Biochemist: The target is a lipocalin-like domain-containing protein from Flavobacteriaceae: MKHIITISIIILTSCVGLKNVSNELAGKWECYHKELEDGTTKSTDLFSGEEFEYSCDGLIIELKSDFTGSESIGGITFEYKKNDSILNLGNRNYVIEKLTKTELVIRDYDSDGTNLSNFRQKFKKIE

The starting design is a 65-residue minibinder: MPEELKAGDYTAYIFEVDSMGREYEVIIYKGDEIVLLSFLITETFDSLSLEEKREKFKKVVEKLQ

Structure prediction before any mutation:
């Protein structure tokens, strides 16, 4: 476990220099809305026919200035980067539709057709 | 591996793509052709035995025909 601290210091030195000044992604982001790419907010259960709303309740993504991040439900940690409008969170790719100091809107980016559904998730910054 | 259900020529692949979501994503094939994209509520689906899942998928397939 203590070996992780050394790696983090190295990552900070190598990754933070030029991007830290303008990195509006850094912070804690709380998901408040989830929908399909076309704006649909509800679906039905295939087996029961029960209607449900898509939800991201409890999802907080922390993006650190050293280009590491975590998500709150699984406790999963990852590296992130932004290239133009494309945001990579570990192995997941998104299109940034909106990024302000207080709001982040991302849509699933399915460049090779492996996603069954493409969702839009809306986040507010909570520090 | 995604969970699979089979009935006749039909195969459902069921995925947990979003660890936060309360839904599984489902893709249903007939042979090699995609015939339906759908969803399942995770808590409800996980409460079913494998035998119950198979029987419910069989009923879905009957309606697709």
């Amino acid at each position: 476990m203590k070996h992780i601290i050394t790696i983090s210091i190295i990552i900070l030195t190598s990754c933070v220099g030029l991007k830290n000044v303008s990195n509006e992604l850094a912070g804690k982001w709380e998901c408040y809305h989830k929908e399909l790419e076309d704006g649909t907010t509800k679906s039905t259960d295939l087996f029961s026919g029960e209607e449900f709303e898509y939800s991201c309740d409890g999802l907080i993504i922390e993006l650190k200035s050293d280009f590491t991040g975590s998500e709150s439900i699984g406790g999963i940690t990852f590296e992130y980067k932004k290239n133009d409008s494309i945001l990579n969170l570990g192995n997941r790719n998104y299109v940034i539709e909106k990024l302000t100091k207080t709001e982040l809107v991302i849509r699933d980016y399915d460049s090779d057709g492996t996603n069954l559904s493409n969702f839009r998730q809306k986040f507010k910054k909570i520090e | 591996m995604p969970e699979e259900l089979k009935a006749g020529d039909y195969t459902a692949y069921i995925f947990e793509v979003d660890s936060m979501g309360r839904e599984y994503e489902v893709i249903i094939y007939k042979g090699d052709e995609i015939v339906l994209l759908s969803f399942l509520i995770t808590e409800t689906f996980d409460s079913l035995s494998l035998e119950e899942k198979r029987e419910k998928f069989k009923k879905v397939v009957e309606k697709l025909q």

Where do they meet?

Structural biologist: Every structure and binding effect here is computed, not measured. The binder's fourth strand makes backbone hydrogen bonds to target Asp45 and Leu46. Its strands and helices surround target Leu46 and Phe47, while binder Glu23 forms a salt bridge with target Lys34. Each variant builds on the best design so far, the parent.

Biochemist: How would you describe the impact of Phe15Arg + Ile41Asn on binding?

Structural biologist: Negligible, the prediction says, so the parent stays. Arg15 only grazes target Leu116, where phenylalanine rested. Asn41 keeps the backbone bond to target Asp45 but loses the packing against Asp45 and Phe52, which suggests those side-chain contacts are dispensable here.

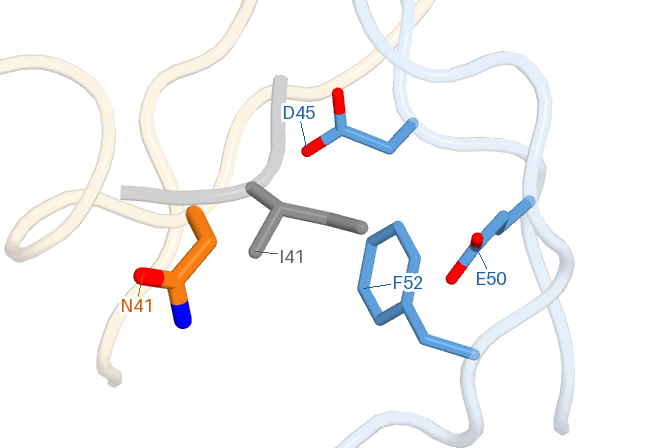
Ile41Asn beside target Asp45, Glu50 and Phe52, with the old side chain gray, the new orange and the target blue. The close-ups each come from a single predicted structure, whose polar contacts are dashed; the text goes by what most predictions agree on, which may be fewer bonds.

Biochemist: Suppose someone swaps in Phe15Leu + Phe39His. Is that an upgrade?

Structural biologist: No, more of a predicted wash. Leu15 still meets target Leu116. On the fourth strand, His39 gives up target Phe119 but hydrogen-bonds to target Ser43 and Tyr54, perhaps an even trade.

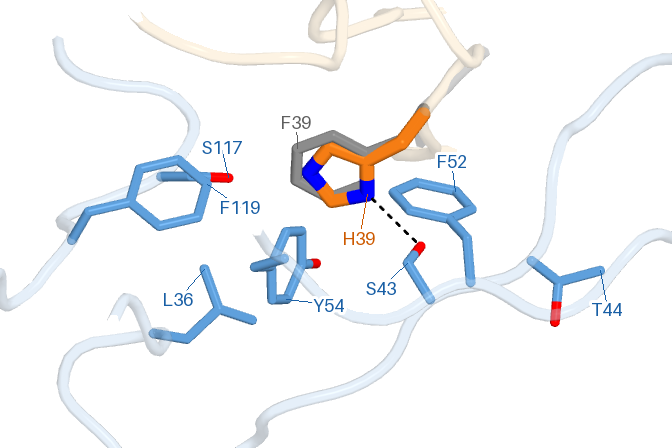
Phe39His among target Ser43, Phe52, Tyr54 and Phe119.

Biochemist: Rank Val26Arg + Leu40Val against the parent. Which binds more strongly?

Structural biologist: The parent, by a wide predicted margin. Both original strand residues touch target Leu46, and Leu40 also reaches target Phe47. The variant cannot be placed reliably, but adding charge and shortening a side chain may spoil this hydrophobic patch.

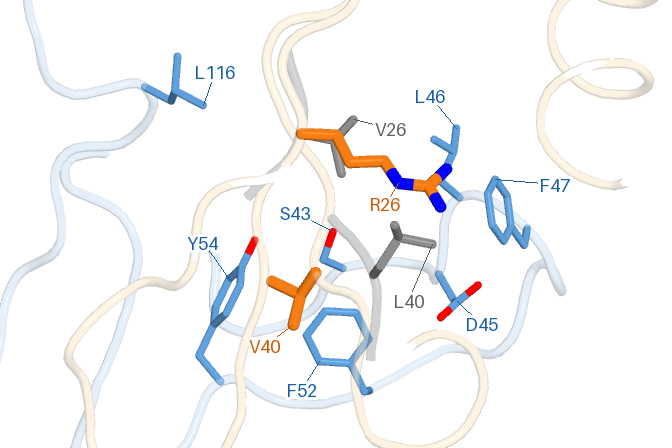
Val26Arg + Leu40Val laid onto the parent's pose, near target Leu46 and Phe47.

Biochemist: True or false: Ser38Leu + Phe39Val and the parent bind about equally.

Structural biologist: False; the variant is predicted to bind far worse, with no dependable pose. Leucine might crowd target Leu46 where the small serine fits, and valine may fall short of the target aromatics that binder Phe39 touches.

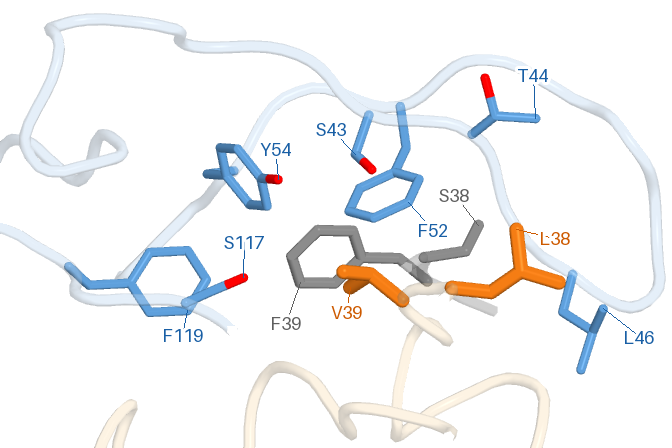
Ser38Leu + Phe39Val near target Leu46, Phe52, Tyr54 and Phe119.

Biochemist: How would Val17Pro + Glu25Pro change engagement with the target?

Structural biologist: Predicted engagement is essentially unchanged, so the starting design remains the parent. In the loop, Pro17 gains a backbone bond to target Arg92, where valine had no lasting contact. On the third strand, Pro25 lies against target Leu116 as glutamate did.

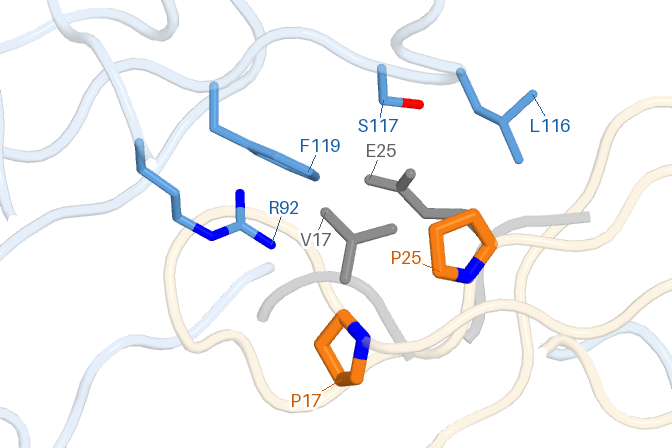
Val17Pro + Glu25Pro near target Arg92 and Leu116.

Biochemist: What is the impact of Phe39Glu + Ile41Leu?

Structural biologist: Positive, by prediction, and this becomes the parent. Glu39 keeps the backbone pairing with target Leu46 and exchanges contact with target Phe52 and Phe119 for hydrogen bonds to Ser43 and Tyr54. A carboxylate suits those hydroxyls, although histidine reached both without a net gain. Leu41 retains target Asp45's hydrogen bond and the Phe52 contact, and may share the credit.

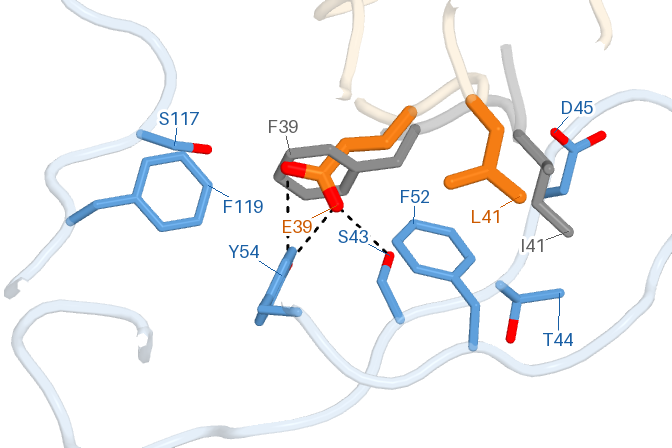
Phe39Glu + Ile41Leu beside target Ser43, Asp45, Phe52 and Tyr54.

Biochemist: Would Glu23His + Leu41Tyr be an upgrade?

Structural biologist: No, a predicted downgrade. His23 touches target Tyr54 and Phe119 but loses the salt bridge to Lys34, while Tyr41 keeps leucine's contacts. The lost charge pair is the likelier cause, even though binder Asp18 gains one with target Arg92.

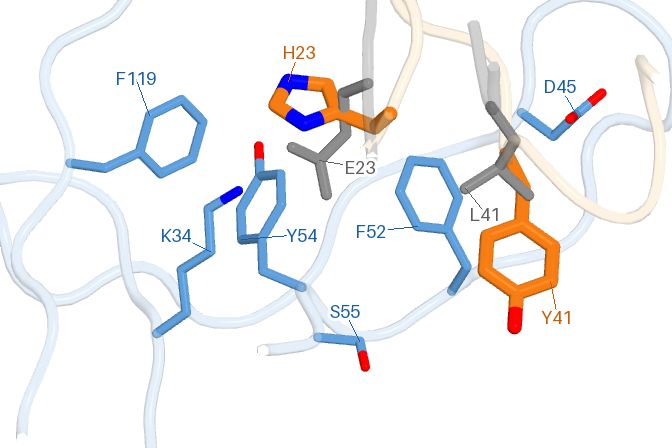
Glu23His + Leu41Tyr near target Lys34, Asp45, Phe52 and Tyr54.

Biochemist: Which binds more strongly, Met20Ala + Glu25Lys or the parent?

Structural biologist: The variant appears stronger in the prediction and takes over as parent. Met20 reached target Leu59, Ile61, Glu71 and Tyr94; alanine touches just Cys56 and Leu59. Position 25 moves from target Leu116 and Ser117 to Phe119. Binder Asp18 also leaves the vicinity of target Asp108, possibly easing repulsion, though that happens in the previous variant too and cannot be the whole explanation.

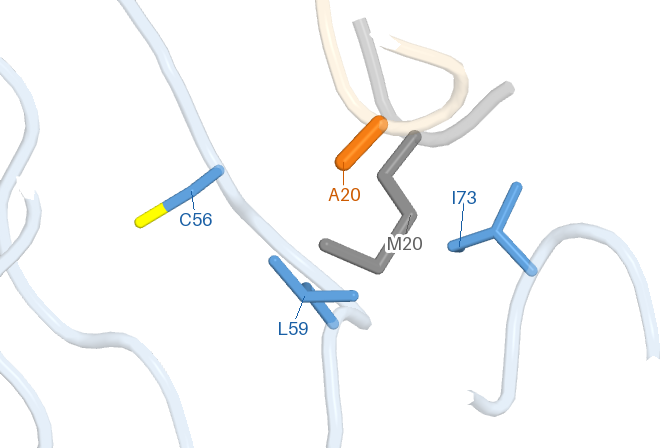
Met20Ala, with the old binder laid onto the new pose, near target Cys56, Leu59 and Ile73.

Biochemist: Claim: Leu5Ala + Gly21Leu binds about as well as the parent.

Structural biologist: False; predicted binding is far worse, and the placement is uncertain. In the parent, Leu5 only brushes target Phe47, and Gly21 target Lys34 and Ser55, so lost contacts explain little. The loop may need glycine's flexibility, or Leu5 may support the fold.

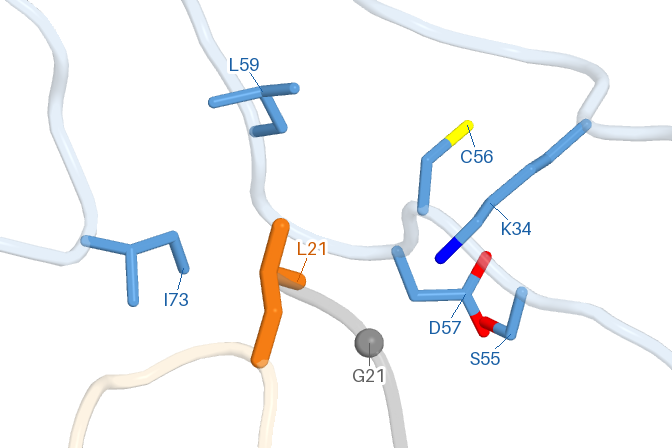
Gly21Leu laid onto the parent's pose, near target Lys34 and Ser55.

Biochemist: What does Glu23Asp + Val60Asn do to engagement?

Structural biologist: It sharply weakens predicted engagement, leaving no trustworthy pose. Aspartate has less reach toward target Lys34, and asparagine puts a polar amide where the second helix meets target Leu46 and Phe47. Either could be responsible.

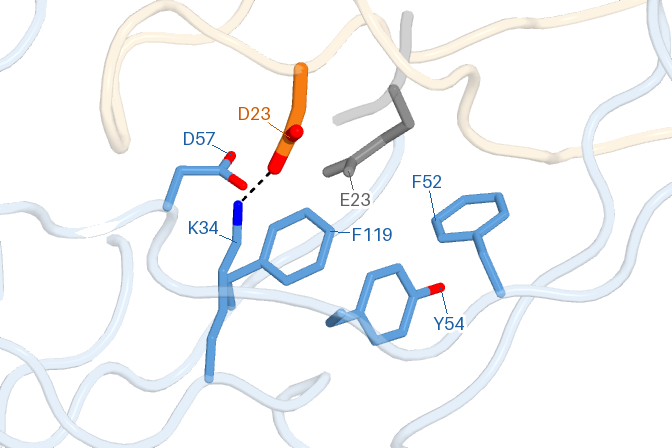
Glu23Asp near target Lys34, Phe52 and Tyr54.

Biochemist: How would you describe the effect of Leu36Met + Ser38Leu?

Structural biologist: Strongly negative in the prediction, again without a settled pose. Binder Leu36 hardly reaches target Leu46, whereas Ser38 sits against it. Both variants containing Ser38Leu fare badly, hinting at limited room, though neither isolates it.

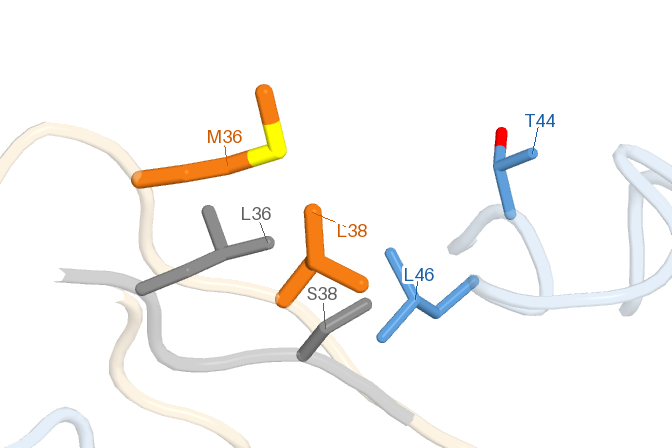
Leu36Met + Ser38Leu beside target Thr44 and Leu46.

Biochemist: Suppose Ala20Val + Arg22Gln goes in. An upgrade?

Structural biologist: No, it is computed to be a wash, and the parent stays. Val20 adds target Ile73. Arg22 only skimmed the surface, whereas Gln22 meets target Phe52 and bonds to Glu53's backbone. These extra loop contacts bring no evident benefit.

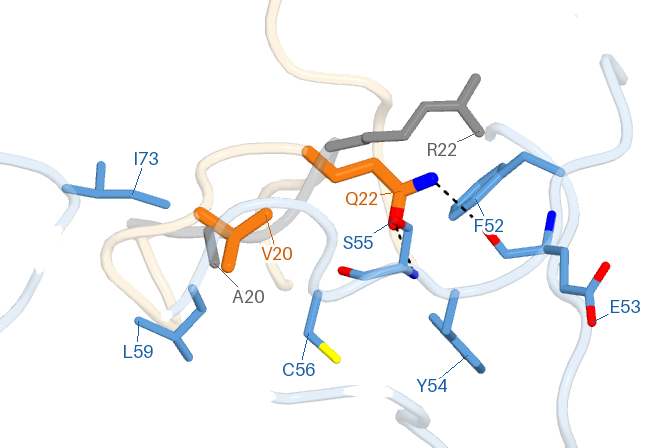
Ala20Val + Arg22Gln near target Phe52, Glu53, Leu59 and Ile73.

Biochemist: Rank Ala20Tyr + Ser49Thr against the parent.

Structural biologist: The variant is predicted to be stronger and becomes the parent. Tyr20 lies against target Leu59, Glu71, Ile73 and Arg92, hydrogen-bonds to Arg92 and makes a backbone bond to Lys34. A ring with a polar tip suits that mixed surface. Nearby, binder Asp18 gains hydrogen bonds to target Arg92, Asn93 and Tyr94. Position 49 has no persistent contact either way, so tyrosine is the likelier contributor, though it is not tested alone.

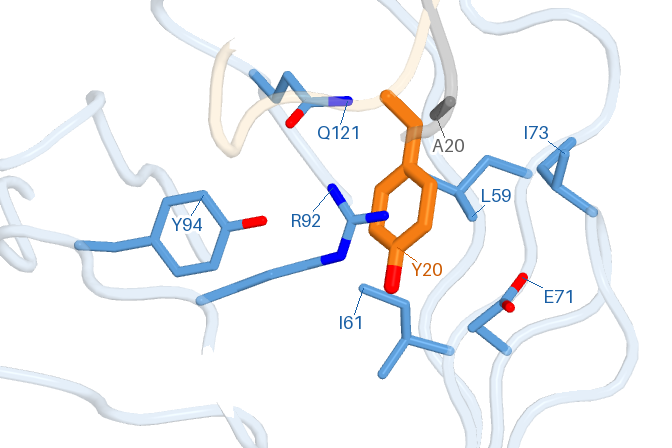
Ala20Tyr, with the old binder laid onto the new pose, among target Leu59, Glu71, Ile73 and Arg92.

Biochemist: True or false: Ser19Ala + Lys56Arg matches the parent.

Structural biologist: False; its modelled binding is far worse. Ser19 hydrogen-bonds to target Asp108 and Gln121, whereas alanine, lacking the hydroxyl, merely grazes Ile73. Binder Asp18 also loses its bonds to target Arg92 and Asn93. Arg56 meets target Phe47 as lysine did, so the likelier trouble is an unanchored loop.

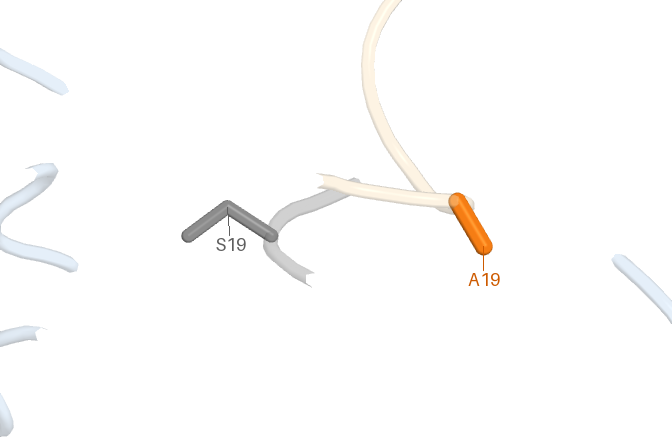
Ser19Ala, with the old binder laid onto the new pose and no target residue close enough to draw.

Biochemist: How would Tyr20Phe + Glu23Asp alter engagement?

Structural biologist: It is expected to weaken it greatly. Phe20 keeps much of the ring packing but loses the hydrogen bond to target Arg92. Asp23 still pairs with target Lys34. The missing hydroxyl or shorter acid may shift the loop, but the contacts do not fully explain so large a drop.

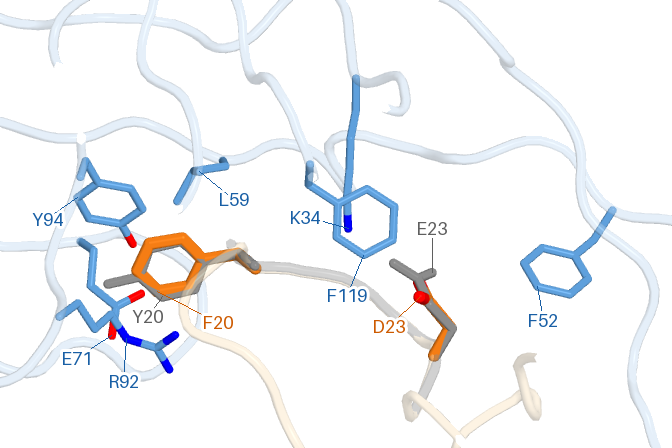
Tyr20Phe + Glu23Asp near target Lys34, Leu59, Glu71 and Arg92.

Biochemist: And the impact of Tyr20Ser + Lys56Leu?

Structural biologist: Strongly negative, as modelled. Ser20 retains only target Ile73, and binder Asp18 loses its hold on target Arg92. Leu56 still meets target Phe47, which points toward the missing tyrosine as the cause.

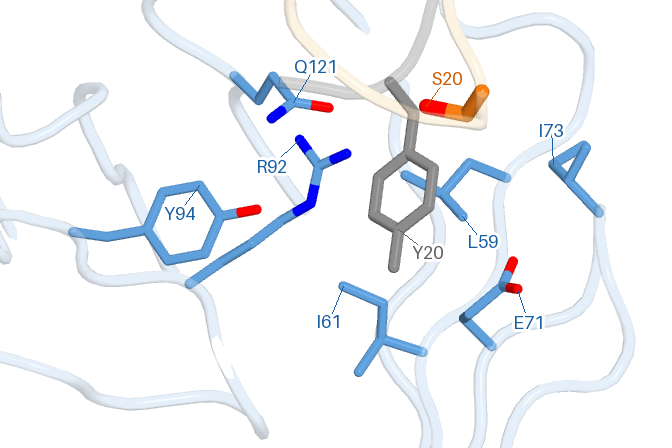
Tyr20Ser among target Leu59, Glu71, Ile73 and Arg92.

Biochemist: Which design is best overall?

Structural biologist: The one carrying Met20Tyr + Glu25Lys + Phe39Glu + Ile41Leu + Ser49Thr, predicted to bind far better than the start: MPEELKAGDYTAYIFEVDSYGREYKVIIYKGDEIVLLSELLTETFDSLTLEEKREKFKKVVEKLQ

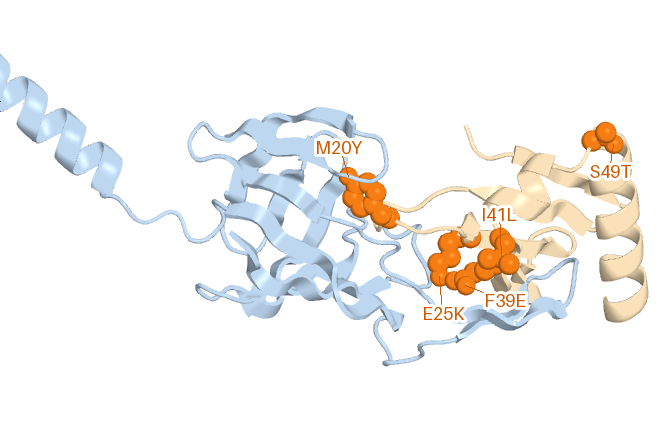
The final complex, target pale blue and binder pale orange, with side chains that differ from the start as orange spheres.

Biochemist: What does this target want from a binder?

Structural biologist: The predictions favor two anchoring regions. One is a strand whose backbone bonds to target Asp45 and Leu46, with hydrophobic binder residues such as Val26, Leu40, Phe45, Phe57 and Val60 around target Leu46 and Phe47. On that strand, Glu39 faces the target's Ser43 and Tyr54 hydroxyls, and Leu41 meets target Phe52.

The other is the binder's loop: Asp18 bonding along target Arg92 to Tyr94, a small hydroxyl at 19 for target Asp108 and Gln121, and tyrosine at 20 for target Leu59, Ile73 and Arg92. Beside it, the predictions favor a full-length glutamate at 23 for target Lys34, with Lys25 against target Phe119.

They disfavor charged or polar replacements at binder positions 26 and 60, bulk at 21 and 38, and stripping the loop's hydroxyls or ring. Since all replacements come in pairs, each single-position preference remains an inference.